Side-chain swaps in a nanobody against a DUF6292 protein

The target is a DUF6292 domain-containing protein from Pseudonocardiaceae: METVRNTKAERGLDRYVAMITDGLGVTETPSYTDVTSPAIAYIELAEPFPLFPNRPAALLWDETFGWAAAIEAASGRDWVMVAYLGMAVLPHPDMVVAFARRLQRGNHVDGPFPPHLTACDDLAYRLAAYAPSQH

The starting nanobody, numbered sequentially like the target, is: QVKLQQSGGGLVQPGGSLRLSCAASESVTRLQTMGWYRQAPGNQRELVATISRGGRTYYADSVKGRFTISRDNAKNTVYLQMNNLEPGDTAVYYCNLNLFLGIYNNEDYWGQGTQVTVSS

The two are predicted to dock like this:
């Protein structure tokens, strides 16, 4: 069991998320990453999805389900998953951007079903590959 | 392991004001919602107000216009300003923090409770 997280994996997840926010043009909205167990991330979106125009929207990520699109529940208390990207836990940033764009254009996918993804035993190593060079 | 320390509360006359505070033991930068709940004797705990990390607020109808929730992220603290208090506001008030720990994984943390009593 990996109980130690390294700084390179943390920087890698930050860079990975930054590539997505850059692609979406949402670098001024809050985002968050954490590589503790379980590893998670989220990106708050500047505008609601057209299918849910009165609910704040976000992209959520974790090491089990990969990326999901979510909306804030009416009570302001919970997030409701409205779509999953699927395919992989750590897909290329362009795939995540394309996923968000489809939802932003109002292209609805059939109901949200949590994916069965292959566990990523080397997630810390794969995240570290995104870490920026020192110079 | 986040701990929530509440302060404020007490006895006030109808029409009075109180300010409740709730400080988290650690910096909480994750996606989260903080809020206040209350429980009067013989009743279920009820939601009073919530505030998201981004500042979006929700209020129960019974307190709307009289209570204001706010947060200071630098101090890891949430506040409830309660104005024009009524006897029906008498309850133990609990601070809540709900953390996003993953898809289908959330965790609630509760403060110790603060008594608010509104009586003549």
């Amino acid at each position: 069991m990996e109980t130690v997280r390294n700084t390179k994996a943390e920087r890698g997840l930050d860079r990975y998320v930054a590539m997505i926010t850059d692609g979406l043009g949402v670098t001024e909205t809050p985002s968050y990453t954490d590589v503790t167990s379980p590893a998670i991330a989220y990106i708050e979106l500047a505008e609601p999805f057209p299918l849910f125009p009165n609910r704040p929207a976000a992209l959520l990520w974790d090491e089990t389900f990969g990326w999901a699109a979510a909306i804030e529940a009416a009570s302001g208390r919970d997030w409701v998953m409205v779509a999953y990207l699927g395919m992989a836990v750590l897909p290329h940033p362009d795939m995540v951007v394309a996923f968000a764009r489809r939802l932003q254009r109002g292209n609805h996918v059939d109901g949200p079903f949590p994916p069965h993804l292959t566990a990523c035993d080397d997630l810390a190593y794969r995240l570290a590959a995104y870490a920026p060079s020192q110079h | 392991q986040v701990k929530l320390q509440q302060s404020g509360g007490g006895l006030v006359q109808p029409g009075g004001s109180l300010r409740l505070s709730c400080a988290a033991s650690e910096s909480v930068t994750r996606l989260q919602t903080m809020g206040w709940y209350r429980q009067a004797p013989g009743n279920q705990r009820e939601l009073v107000a919530t505030i998201s990390r981004g500042g979006r607020t929700y209020y129960a109808d019974s307190v709307k216009g009289r209570f204001t929730i706010s947060r200071d992220n630098a101090k890891n603290t949430v506040y409830l300003q309660m104005n024009n208090l009524e006897p029906g506001d008498t309850a133990v008030y609990y601070c809540n923090l709900n953390l996003f720990l993953g898809i289908y994984n959330n965790e609630d943390y509760w403060g110790q409770g603060t008594q608010v009593t509104v009586s003549s």

All structures and effects described here come from computation, not experiment.

The combination of T29D and L31I in CDR1 with R56F in CDR2 is predicted to be unfavorable for binding. In the starting design, the first template, binder T29 grazes target Y32, L31 rests on target Y42, and R56 lies against target P56 while forming a salt bridge with E72. The mutant cannot be placed reliably. Phenylalanine cannot keep that salt bridge, a plausible cost, though the swaps are not separated.

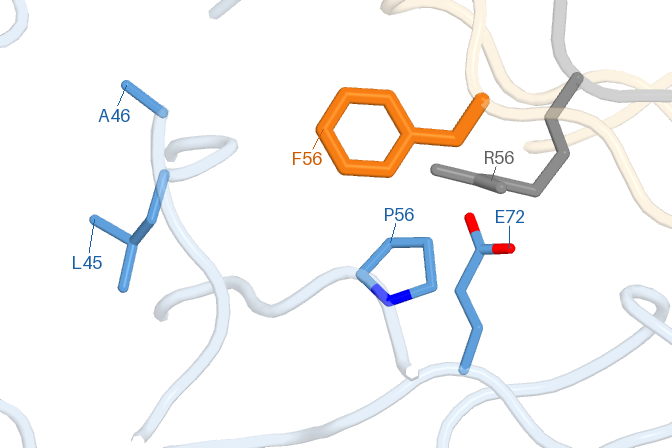
R56F near target P56 and E72, with the old side chain gray, the new one orange and target residues blue. These views use one predicted model apiece and draw its polar contacts as dashes; a bond that most other predictions lack is treated as absent in the text.

Carrying R30H and CDR3's Y104F, the modelled complex appears more stable than the template. Histidine stays against target Y32 but gives up the salt bridge to D34. Phenylalanine keeps target F65 and P114 and loses the hydrogen bond to Y84, so neither polar link seems essential. Binder Q32 meanwhile gains hydrogen bonds to target W79 and the R77 backbone. This mutant becomes the template.

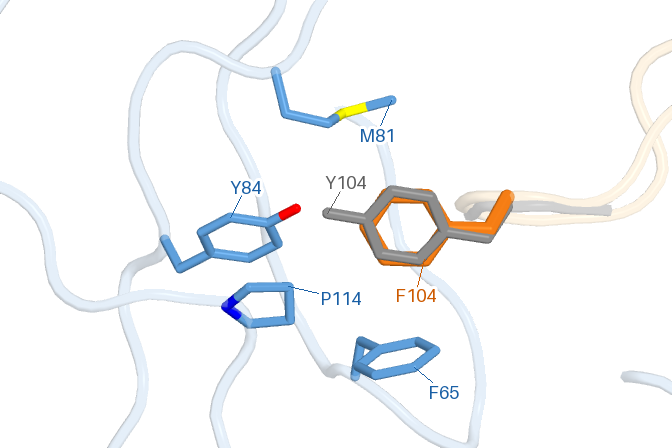
Y104F among target F65, M81, Y84 and P114.

The S52L mutant should, by prediction, bind less avidly than the template. The small CDR2 serine only brushes target E72 and G76, whereas leucine presses against E72. Binder R56 loses its salt bridge to that glutamate, and binder Q32 loses its new hydrogen bonds. A bulky nonpolar group probably crowds a carboxylate that needs polar partners, and serine stays.

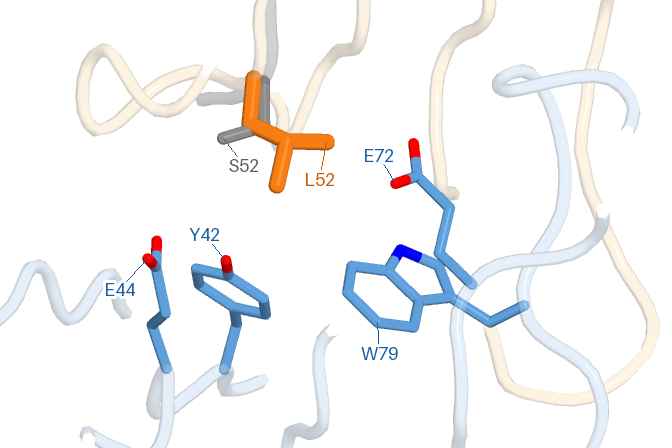
S52L near target E44, E72 and W79, with the old binder laid onto the new pose.

It would seem that F100Y, in CDR3, leaves predicted affinity lower. Both rings lie against target I40 and L60, and tyrosine adds a hydrogen bond to the W61 backbone. However, binder Q32 loses its hydrogen bonds and binder T33 leaves target G76. Accommodating the hydroxyl may shift the binder at greater cost than the new bond repays. Phenylalanine is kept.

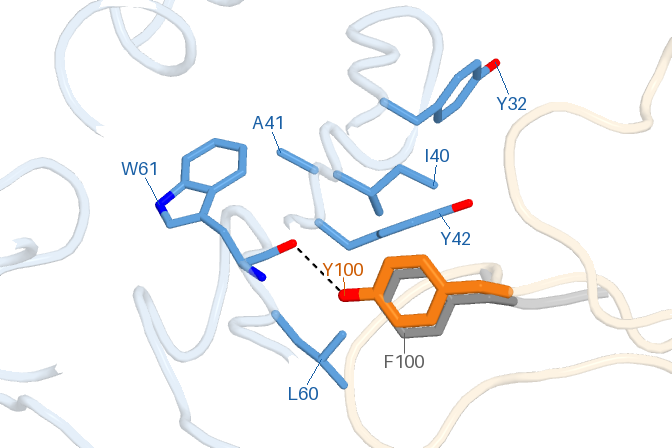
F100Y beside target I40, L60 and W61.

With I103K, the binder is expected to bind far less tightly. This CDR3 isoleucine nestles among target L60, W61, D62, F65 and M81, its backbone hydrogen-bonded to D62. With lysine, no dependable binding mode emerges. Burying a charge among mostly hydrophobic side chains is the likely penalty, even with an aspartate nearby. The template is unchanged.

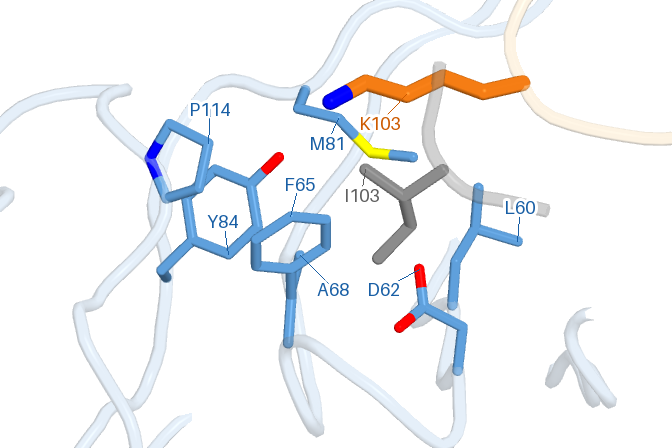
I103K among target L60, D62, F65 and M81.

Together, T33S in CDR1 and G54F in CDR2 are computed to be favorable for binding. Threonine touches target G76 and R77, while serine stays on R77 and hydrogen-bonds to its backbone. Glycine has no lasting contact, but phenylalanine reaches target E44, P56 and W79. Binder S52 also gains a hydrogen bond to target E72. Either the added surface or the new bonds could explain the gain, and both swaps enter the template.

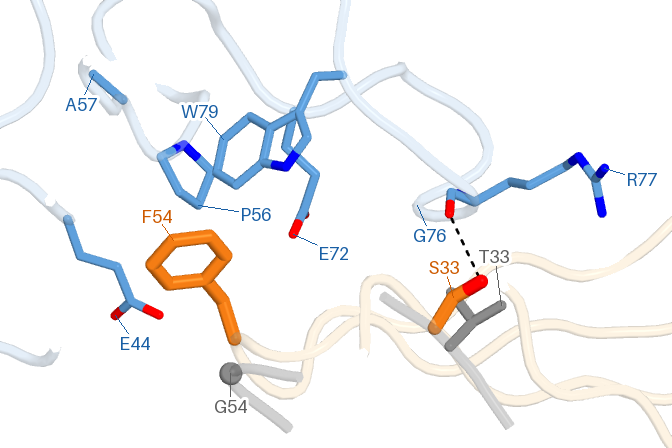
G54F and T33S with target E44, P56, G76, R77 and W79.

Carrying Y58M, F100G and I103E, the predicted complex appears far less stable than the template, and its arrangement is uncertain. The swaps remove the CDR2 ring that meets target S75, strip away the ring covering target I40, Y42 and L60, and put an acid in the hydrophobic site beside target D62. The last echoes I103K, but any of them could be responsible. None is retained.

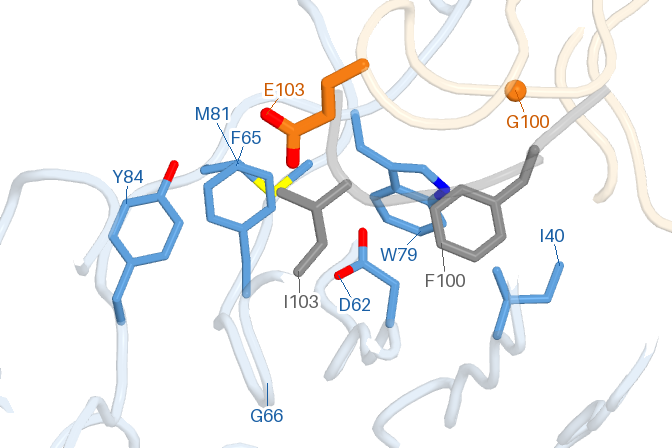
I103E and F100G near target I40, D62, F65 and M81, with the mutant laid onto the earlier design's pose.

The mutant with R53S, L101R and I103L should bind more avidly than the template, according to the prediction. At CDR2 position 53, serine surrenders a salt bridge to target E44 and a hydrogen bond to Y42. CDR3 position 101 skims target P38 and I40 before and after. Leucine keeps the contacts of isoleucine and adds target A68 and Y84. A fuller hydrophobic fit is an attractive explanation, though unproven, and all three swaps are carried forward.

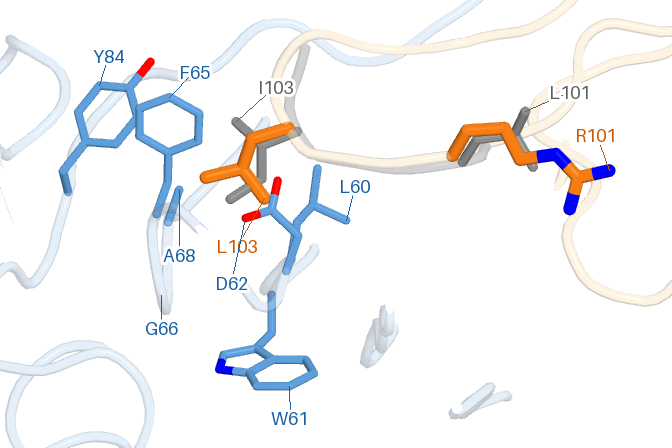
I103L and L101R, with target L60, D62, F65, A68 and Y84.

N96V, at the base of CDR3, would seem to leave predicted affinity about where it was. Asparagine hydrogen-bonds to target R77, whereas valine makes no persistent contact. That bond may be worth little, or a new one between binder T29 and target Y32 may compensate. The template keeps asparagine.

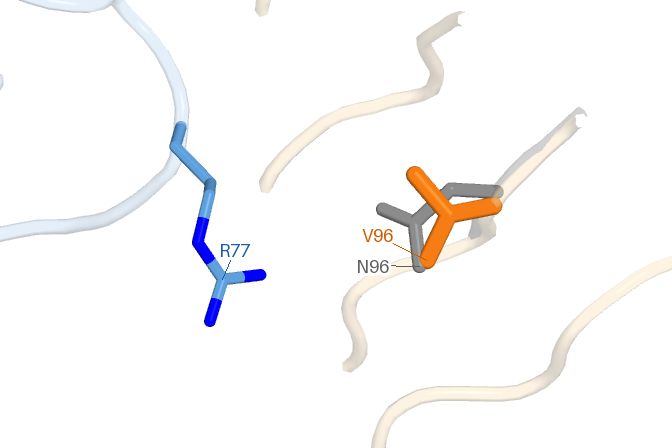
N96V beside target R77.

With Y58L, the binder is expected to bind much less tightly. In the current template, tyrosine hydrogen-bonds to target E72 and lies along A74, S75 and G76. Leucine merely grazes S75, and binder S33 loses its bond to the target R77 backbone. A flat ring with a polar tip apparently suits this loop as an aliphatic chain does not, which also fits the earlier mutant containing Y58M. Tyrosine remains.

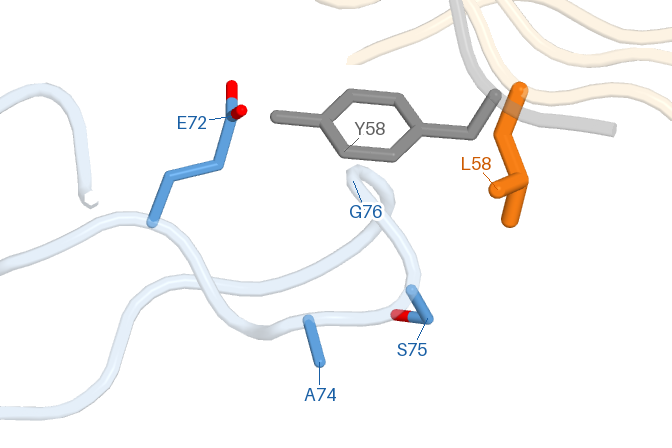
Y58L with target E72, A74, S75 and G76.

T29W is predicted to be roughly neutral for binding. Threonine rests on target Y32 and bonds through its backbone to Y42, while tryptophan makes only a glancing contact with Y42. Binder H30 also loses a hydrogen bond to target Y32. The contacts do not explain why these losses cost so little. The swap is not adopted.

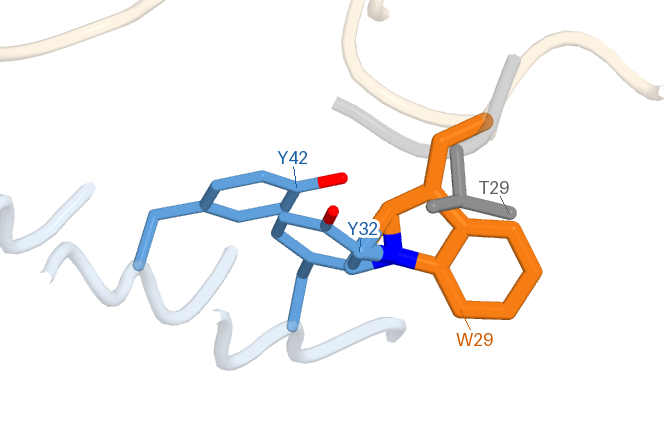
T29W near target Y32 and Y42.

Carrying T50N in CDR2 and N98L in CDR3, the modelled complex appears about as stable as the template. Asparagine 50 preserves threonine's hydrogen bond to the target S75 backbone and adds one to G76. Leucine 98 settles against target R77 and D78, previously only brushed. Binder Q32, however, loses its bond to the target W79 backbone. Gains and losses may cancel, and the template stands.

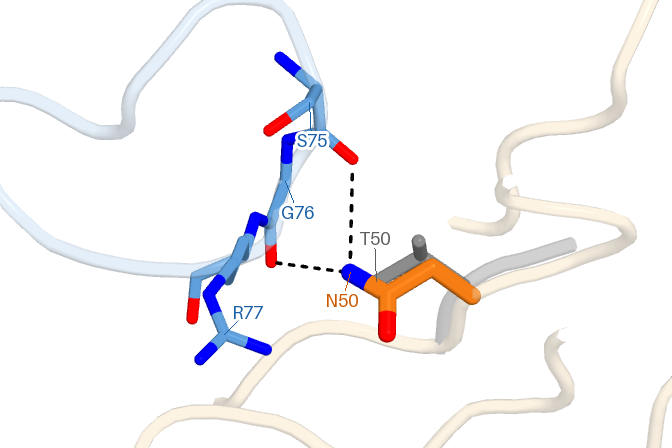
T50N beside target S75, G76 and R77.

By prediction, the mutant with S53G and F104L should bind less avidly than the template. Glycine loses serine's faint contact with target E44 and W79. Leucine still meets target F65 and P114 but no longer Y84, and several CDR1 contacts rearrange. This aromatic patch may prefer a ring, although a more flexible CDR2 could also be at fault. Neither swap is kept.

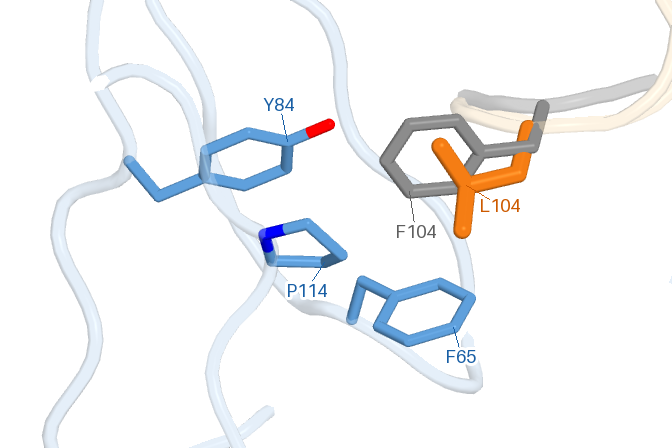
F104L among target F65, Y84 and P114.

It would seem that F54R leaves predicted affinity higher. Arginine holds on to target E44 and P56 but gives up phenylalanine's contacts with A57 and W79. Elsewhere, binder H30 gains a hydrogen bond to target D34 and touches I40. A positive charge may suit the acidic surroundings, though no salt bridge to E44 appears, so the benefit could be indirect. Arginine enters the template.

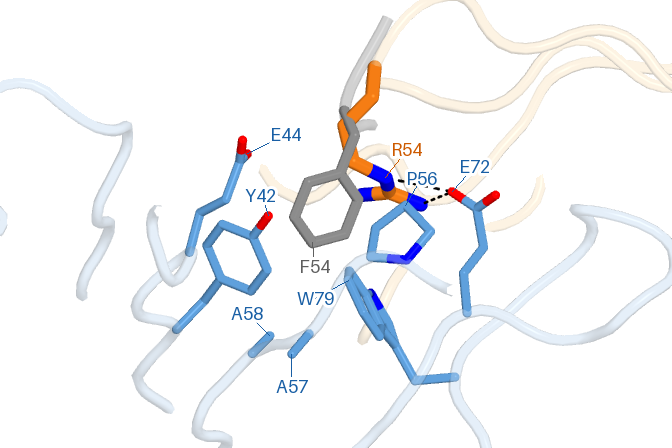
F54R with target E44, P56, A57 and W79.

With T29R, G102R and N106H, the binder is expected to bind far less tightly, and no trustworthy placement is found. In the template, T29 lightly touches target Y32, while in CDR3, G102 skirts target I40 and D62 and N106 hydrogen-bonds to target D78. Arginine in place of glycine might crowd the loop next to L103, but the swaps cannot be judged individually. All are discarded.

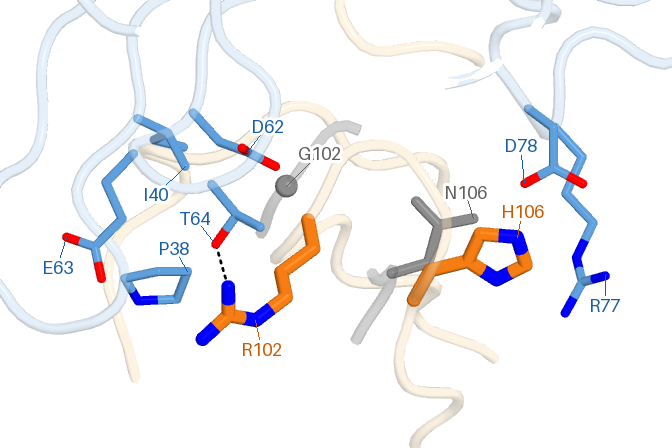
G102R and N106H near target I40, D62, R77 and D78.

The best design overall carries R30H, T33S, R53S, G54R, L101R, I103L and Y104F. It is predicted to bind far better than the starting nanobody, through a confidently modelled interface: QVKLQQSGGGLVQPGGSLRLSCAASESVTHLQSMGWYRQAPGNQRELVATISSRGRTYYADSVKGRFTISRDNAKNTVYLQMNNLEPGDTAVYYCNLNLFRGLFNNEDYWGQGTQVTVSS

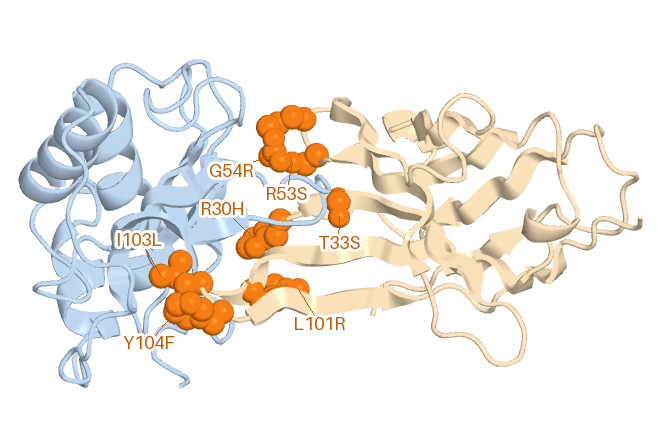
The whole final complex, with the target pale blue, the binder pale orange and side chains that differ from the start as orange spheres.

The predictions favor a hydrophobic CDR3 anchor: phenylalanine at binder position 100 over target I40 and L60, leucine at 103 among target L60, W61, A68, M81 and Y84, and phenylalanine at 104 against target F65, Y84 and P114. They also favor polar partners for the target stretch from E72 to D78. Binder S52, R56 and Y58 converge on target E72, binder S33, Y37 and D108 hold target R77, and binder T50 and N106 bond to target S75 and D78, respectively. Arginine at binder position 54 suits target E44 and P56, while binder H30 and R101 engage target D34.

The predictions argue against a charge at binder position 103, a hydroxyl on the ring at 100, nonpolar bulk at 52 and loss of the tyrosine at 58. An added contact appears worthwhile only when the rest of the interface can accommodate it.